Substitutions in a nanobody designed against a DUF982 protein

The target was a DUF982 domain-containing protein from Mesorhizobium.

Target sequence: MSRSAKRKPVTLDEIEAGLDLIARLMEKFPREAELLTPHWRALVFQRDKRIEAATILAAAKERLTRSPDRTARQSS

Starting nanobody, numbered sequentially rather than by an antibody scheme: DVQLVESGGGLVQPGGSLRLSCAASGFISGILAMGWFRQAPGKEREFIGAIIEILGGIFYAVSVKGRFTISRDNSKNTLYLQMNSLRPEDTAVYYCAAERNLSSNRGDYREYWGQGTLVTVSS

Predicted structure:
């Protein structure tokens, strides 16, 4: 193996698959379901971070394309 | 396909320890979780613990918490179960299992099971 220390970013699709997995595990193993809540919360936290970053990036991009006087056209 | 091969089972005295291994091979890309189960004769299969591959979260059944430890060697695609303070009630066939995505579609996943390794705890 020539390269082993490759960092791999977690994608939103992987996070969603993980949440689906945890939901299935909670259903399959109801006695252990509460043991899964910290893992559920960790995935939701990562999902929320990705969504927030995307929202911020979109908002920043909008400011770069928005005209300061873009409004209202007198008559609209 | 994914292939899972357990090893490390055997006879051990009460209070003893064993370490089980589960080597995964084949199409291991897309594995979402790996875990350990056991089945004693005449009983339902019992969950022991699992690692959730994303973020590396591990959880255990209450019956074995504090005595069993799951770890993973990613360079060898091997899951381990360290069993300590073994009791006669831990006697069972121990199975490794994995869940893998087949596609990006929700619900398109498959479970894979090893053949099992026997652990006998007896004086």
């Amino acid at each position: 193996m020539s390269r082993s220390a490759k960092r791999k970013p977690v994608t939103l699709d992987e996070i969603e698959a993980g949440l689906d997995l945890i939901a299935r595990l909670m259903e399959k193993f109801p006695r252990e379901a509460e043991l899964l809540t910290p893992h559920w919360r960790a995935l939701v936290f990562q999902r929320d971070k990705r969504i927030e970053a995307a929202t911020i990036l979109a908002a920043a991009k909008e400011r770069l394309t928005r005209s300061p006087d873009r409004t209202a056209r007198q008559s609209s | 396909d994914v292939q899972l091969v357990e090893s490390g089972g055997g006879l051990v005295q009460p209070g003893g320890s064993l370490r089980l291994s589960c080597a995964a091979s084949g199409f291991i890309s897309g594995i979402l979780a790996m875990g350990w189960f056991r089945q004693a004769p005449g009983k339902e299969r019992e969950f022991i613990g699992a690692i959730i591959e994303i973020l590396g979260g591990i959880f255990y059944a209450v019956s074995v918490k504090g005595r069993f430890t799951i770890s993973r060697d990613n360079s060898k695609n091997t899951l381990y179960l360290q069993m300590n303070s073994l009791r006669p009630e831990d006697t069972a066939v121990y199975y490794c299992a994995a869940e893998r995505n087949l596609s990006s579609n929700r619900g398109d996943y498959r479970e894979y099971w090893g053949q099992g390794t026997l652990v006998t705890v007896s004086s």

All structures and binding outcomes here were predicted by computer, and none was measured experimentally.

The first variant carried E99D and E111D, shortening two CDR3 glutamates that formed salt bridges with target R24 and K28, respectively. Predicted binding was about the same, and the starting sequence remained the working design. The aspartates kept both bridges, and D99 also rested against target L21, suggesting that these charge pairs tolerated a shorter reach.

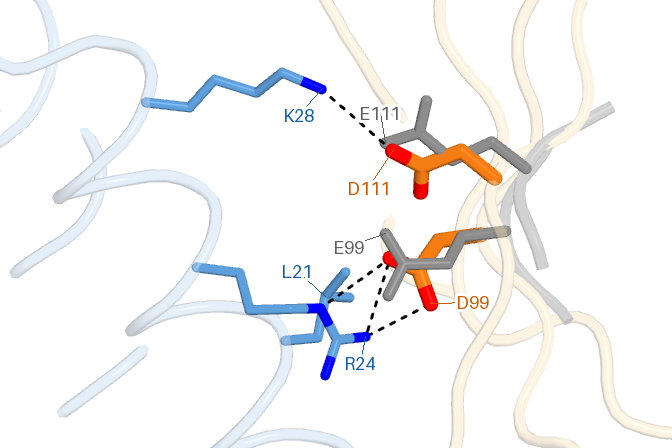
E99D and E111D are shown with target L21, R24 and K28, with old side chains gray, new ones orange and target residues blue. These views use one predicted model apiece and draw its polar contacts as dashes; only those that persist from model to model count as bonds in the text.

In CDR2, I58Y replaced an isoleucine whose backbone hydrogen-bonded to target H39. The variant performed much like the working design in silico and was set aside. Tyrosine made the same backbone bond, which probably explains why the side chain mattered little.

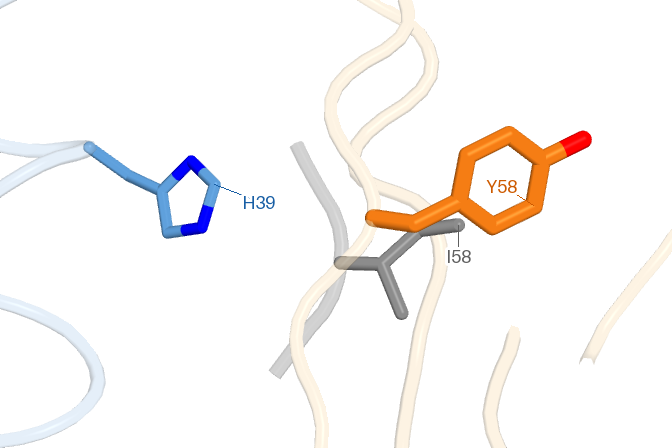
I58Y is shown beside target H39.

Next door, G57A added a methyl group to a glycine that only grazed target H39. This was predicted to improve binding and entered the working design. The alanine sat against the histidine, plausibly filling a small gap, and may also have made the loop less flexible.

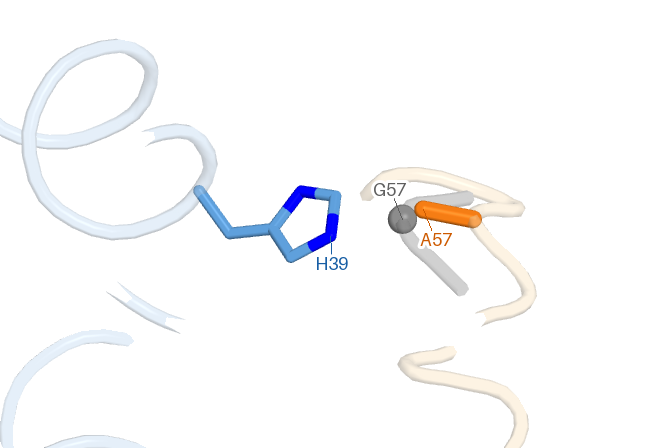
G57A is shown beside target H39.

I52T and F59M came together in CDR2, where the isoleucine contacted target I22 and H39 and the phenylalanine lay against target L36. The variant badly underperformed in silico and was dropped. It could not be placed reliably on the target, so its contacts were unknown. Lost hydrophobic packing was a likely cause, though neither substitution could be blamed individually.

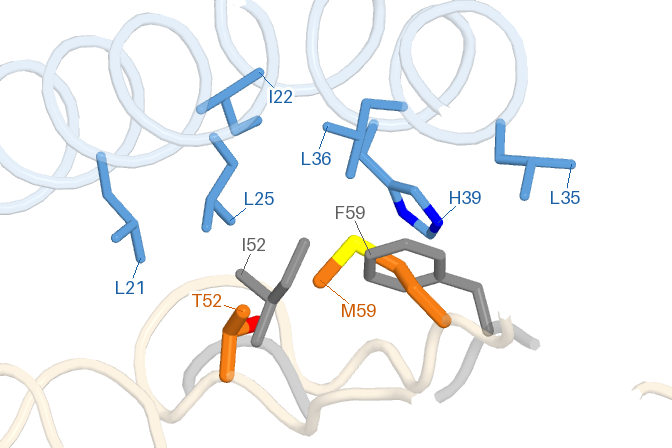
I52T and F59M appear with target L21, I22, L25, L35, L36 and H39.

In CDR1, L32Q was paired with A33L. The old leucine had brushed target A17, L21 and R24, while the alanine rested on target L21. The pair was expected to help, and both were carried forward. Q32 settled against target L21, and L33 spanned target L21 and L25. Fuller coverage of this hydrophobic helix face may have produced the gain, but the two contributions were not separated.

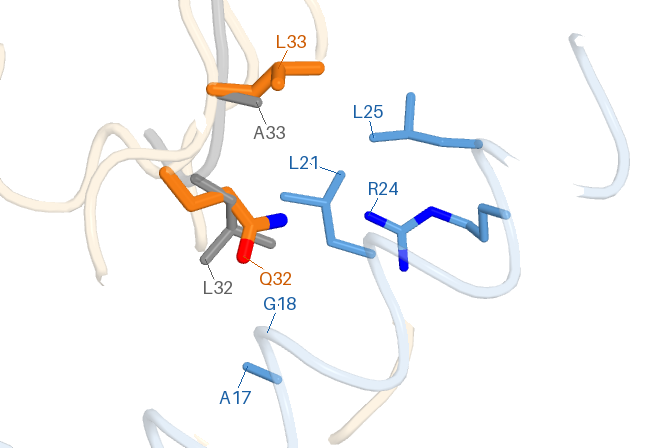
L32Q and A33L appear with target A17, G18, L21, R24 and L25.

I52N changed only the CDR2 isoleucine, which at this stage lay against target H39. The variant was predicted to bind far worse and was discarded. No dependable binding arrangement emerged. Together with the earlier threonine-containing variant, this suggested that position 52 needed a hydrophobic side chain, since burying a polar group without hydrogen-bond partners is costly.

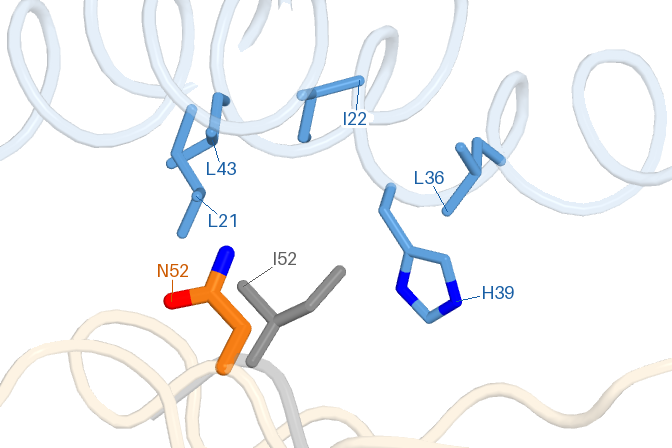
I52N is shown among target L21, I22, L36, H39 and L43.

The next variant combined L55A in CDR2 with R106H in CDR3. The leucine had contacted target H39 and L43, and the arginine had formed a salt bridge with target D20. The combination was predicted to impair binding and was not kept. A55 reached target H39 but no longer L43, while H106 only skimmed target D20. On this evidence alone, either loss could have been responsible.

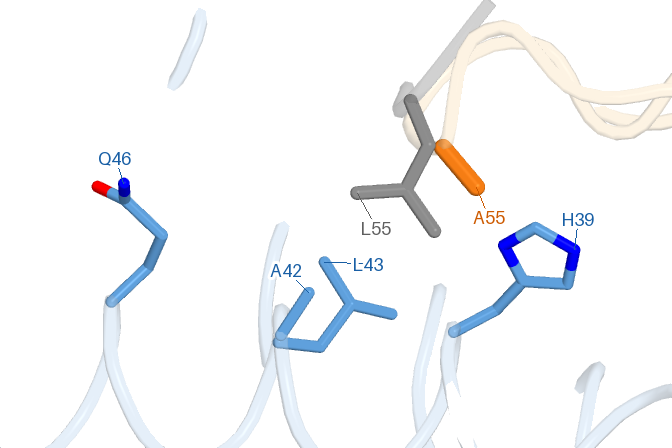
L55A is shown with target H39, A42, L43 and Q46.

L55G removed the same leucine from target H39 and L43, while N101L replaced a CDR3 asparagine that lightly touched target A17. This variant underperformed in silico, leaving the working design unchanged. G55 had no consistent contact, and L101 still only grazed target A17. The missing side chain at position 55 was the likelier cause.

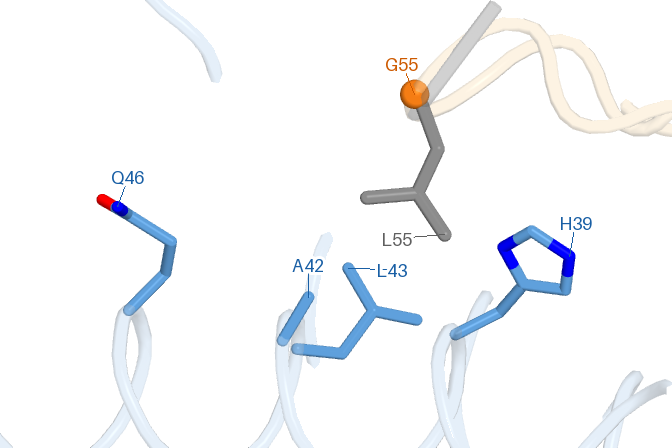
L55G is shown with target H39, A42, L43 and Q46.

L33V shortened the CDR1 leucine that spanned target L21 and L25. The substitution was expected to hurt, so leucine stayed. Valine retained target L21 but lost L25. Hydrophobic character alone was apparently insufficient here, and the side chain also needed the length to reach the next turn of the helix.

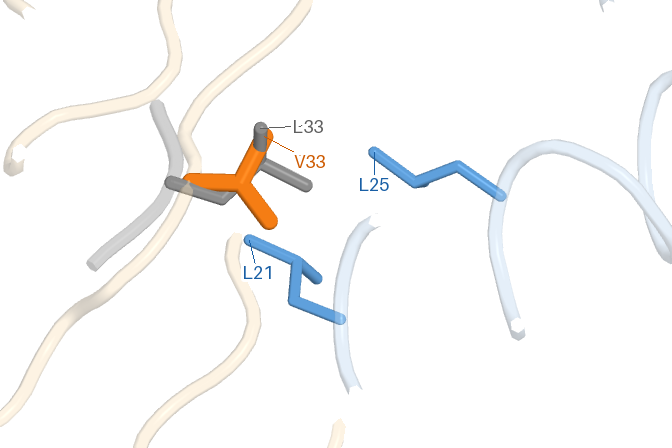
L33V appears beside target L21 and L25.

R106H was then tested alone, replacing the arginine paired with target D20. Predicted binding hardly moved, and arginine was retained. Histidine made only faint contact with the aspartate, so the salt bridge seemed dispensable. This pointed to L55A as the main liability when the two substitutions had been combined.

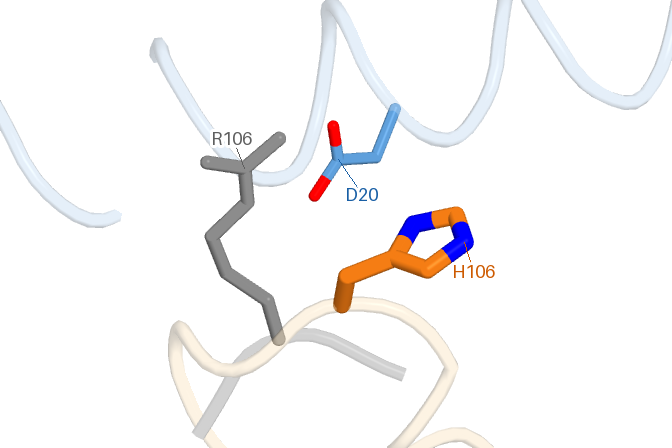
R106H appears beside target D20.

Y109T replaced a CDR3 tyrosine that both lay against target R24 and hydrogen-bonded to it. The variant roughly matched the working design in silico and was not adopted. Threonine scarcely reached the arginine, and the contacts did not explain why that loss was tolerated.

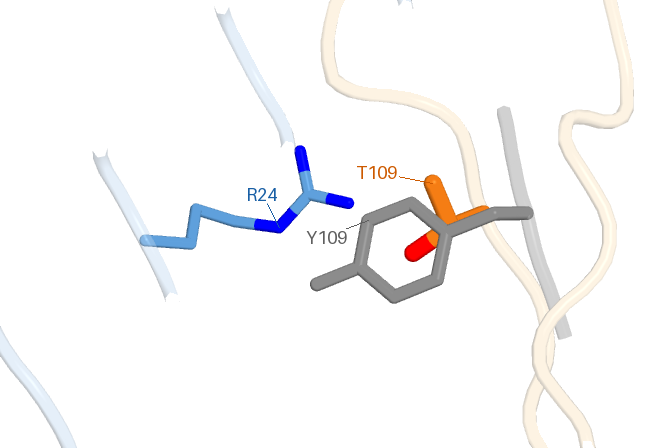
Y109T appears beside target R24.

N101R put a long, positively charged side chain in place of the CDR3 asparagine that grazed target A17. Predicted to bind better, this variant became the working design. Arginine lay across target A17 and formed a salt bridge with target D13. Its reach and charge probably suited this acidic stretch of helix, where the earlier leucine had gained no contact.

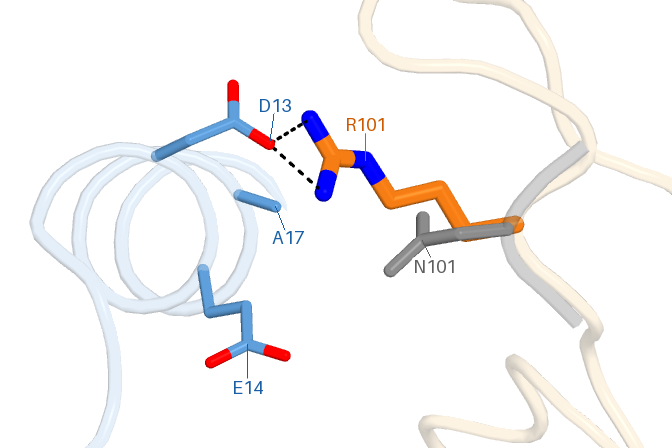
N101R is shown with target D13, E14 and A17.

L55D and S104N changed the CDR2 leucine resting on target H39 and L43 and a CDR3 serine in slight contact with target D13. They were predicted to impair binding severely and were rejected. D55 hydrogen-bonded to target H39 but lost L43, while N104 remained marginal. Elsewhere, binder I52 lost target L25, and binder R101 lost its bridge to target D13. A charge on a hydrophobic patch may have unsettled the wider interface, although S104N could have contributed.

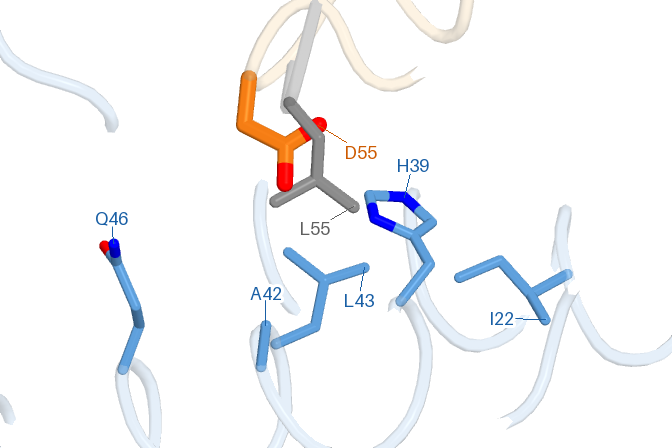
L55D is shown among target I22, H39, A42, L43 and Q46.

I54L and L55F altered adjacent CDR2 residues. The isoleucine had nestled among target V10, E14, I15 and L43, and the leucine against target H39 and L43. The variant was predicted to bind much worse and was dropped. L54 kept target V10 and L43 but lost E14 and I15, whereas F55 kept the leucine's partners. Both replacements were hydrophobic, so shape was the probable problem, whether from altered branching, the bulkier ring or both.

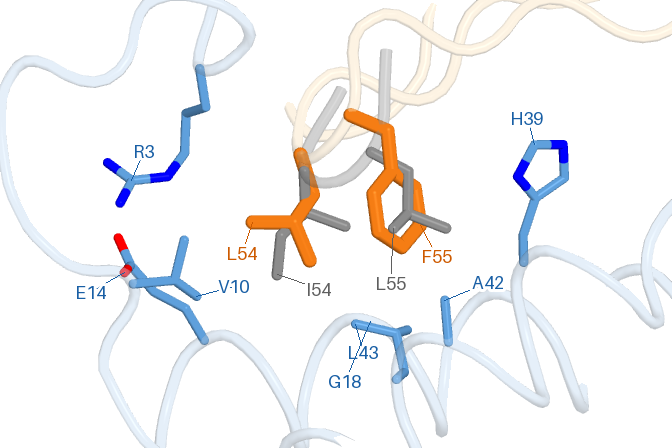
I54L and L55F appear with target R3, V10, E14, G18, H39, A42 and L43.

A57H and R106K replaced the CDR2 alanine against target H39 and the CDR3 arginine bridged to target D20. Together they were expected to hurt, and neither was kept. H57 stayed against target H39 and added a hydrogen bond, while K106 lost the salt bridge. Because that bridge had seemed dispensable earlier, crowding or polarity at position 57 was the more plausible cause, though it was not isolated.

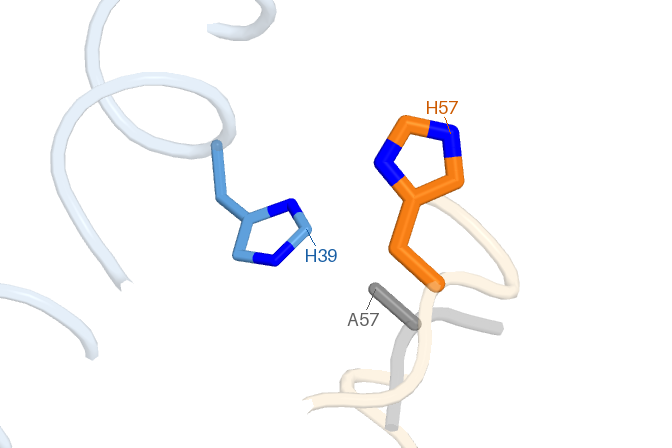
A57H is shown beside target H39.

I58P placed proline in CDR2, at a position by then in only slight contact with target H39. No appreciable change in binding was predicted, so isoleucine stayed. The proline backbone hydrogen-bonded to target H39, binder I52 gained target I22 and H39, and binder A57 lost its hold on that histidine. These shifts may have offset one another.

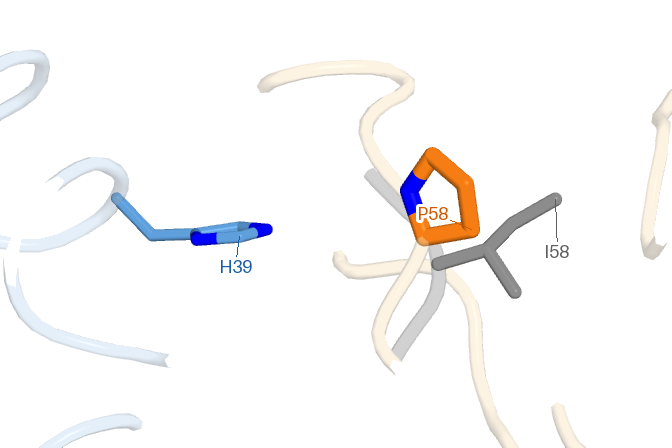
I58P is shown beside target H39.

The best design overall carried L32Q, A33L, G57A and N101R. It far outperformed the starting nanobody in silico, although confidence in its modelled interface was only moderate.

Final sequence: DVQLVESGGGLVQPGGSLRLSCAASGFISGIQLMGWFRQAPGKEREFIGAIIEILGAIFYAVSVKGRFTISRDNSKNTLYLQMNSLRPEDTAVYYCAAERRLSSNRGDYREYWGQGTLVTVSS

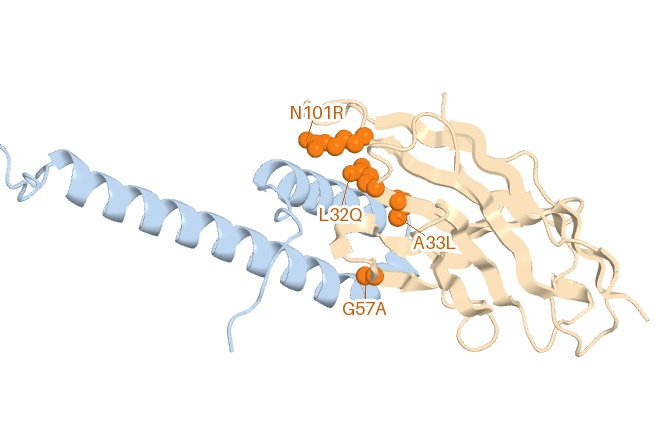
The whole final complex is shown with the target pale blue, the binder pale orange, and the L32Q, A33L, G57A and N101R side chains as orange spheres.

Overall, the predictions favored closely fitted hydrophobic side chains against this target's helices. In CDR1, that meant a leucine at binder position 33, long enough to cover target L21 and L25, with Q32 alongside, though the glutamine was never tested alone. In CDR2, they favored I52 near target L25, I54 among target V10, E14, I15 and L43, L55 on target H39 and L43, and a small alanine at position 57 against target H39. Binder F59 also covered target L25 and L36, while framework F37 and F47, never varied, met target F29.

Among charged contacts, the predictions favored arginine at binder position 101, reaching target D13. Either acidic residue served at binder positions 99 and 111, opposite target R24 and K28, and positions 58, 106 and 109 tolerated the single substitutions tried. The changes to avoid were a polar residue at binder position 52 and a shorter one at 33. On the less direct evidence of paired substitutions, the predictions also disfavored shrinking or charging position 55, reshaping 54 and 55 together, and placing histidine at 57.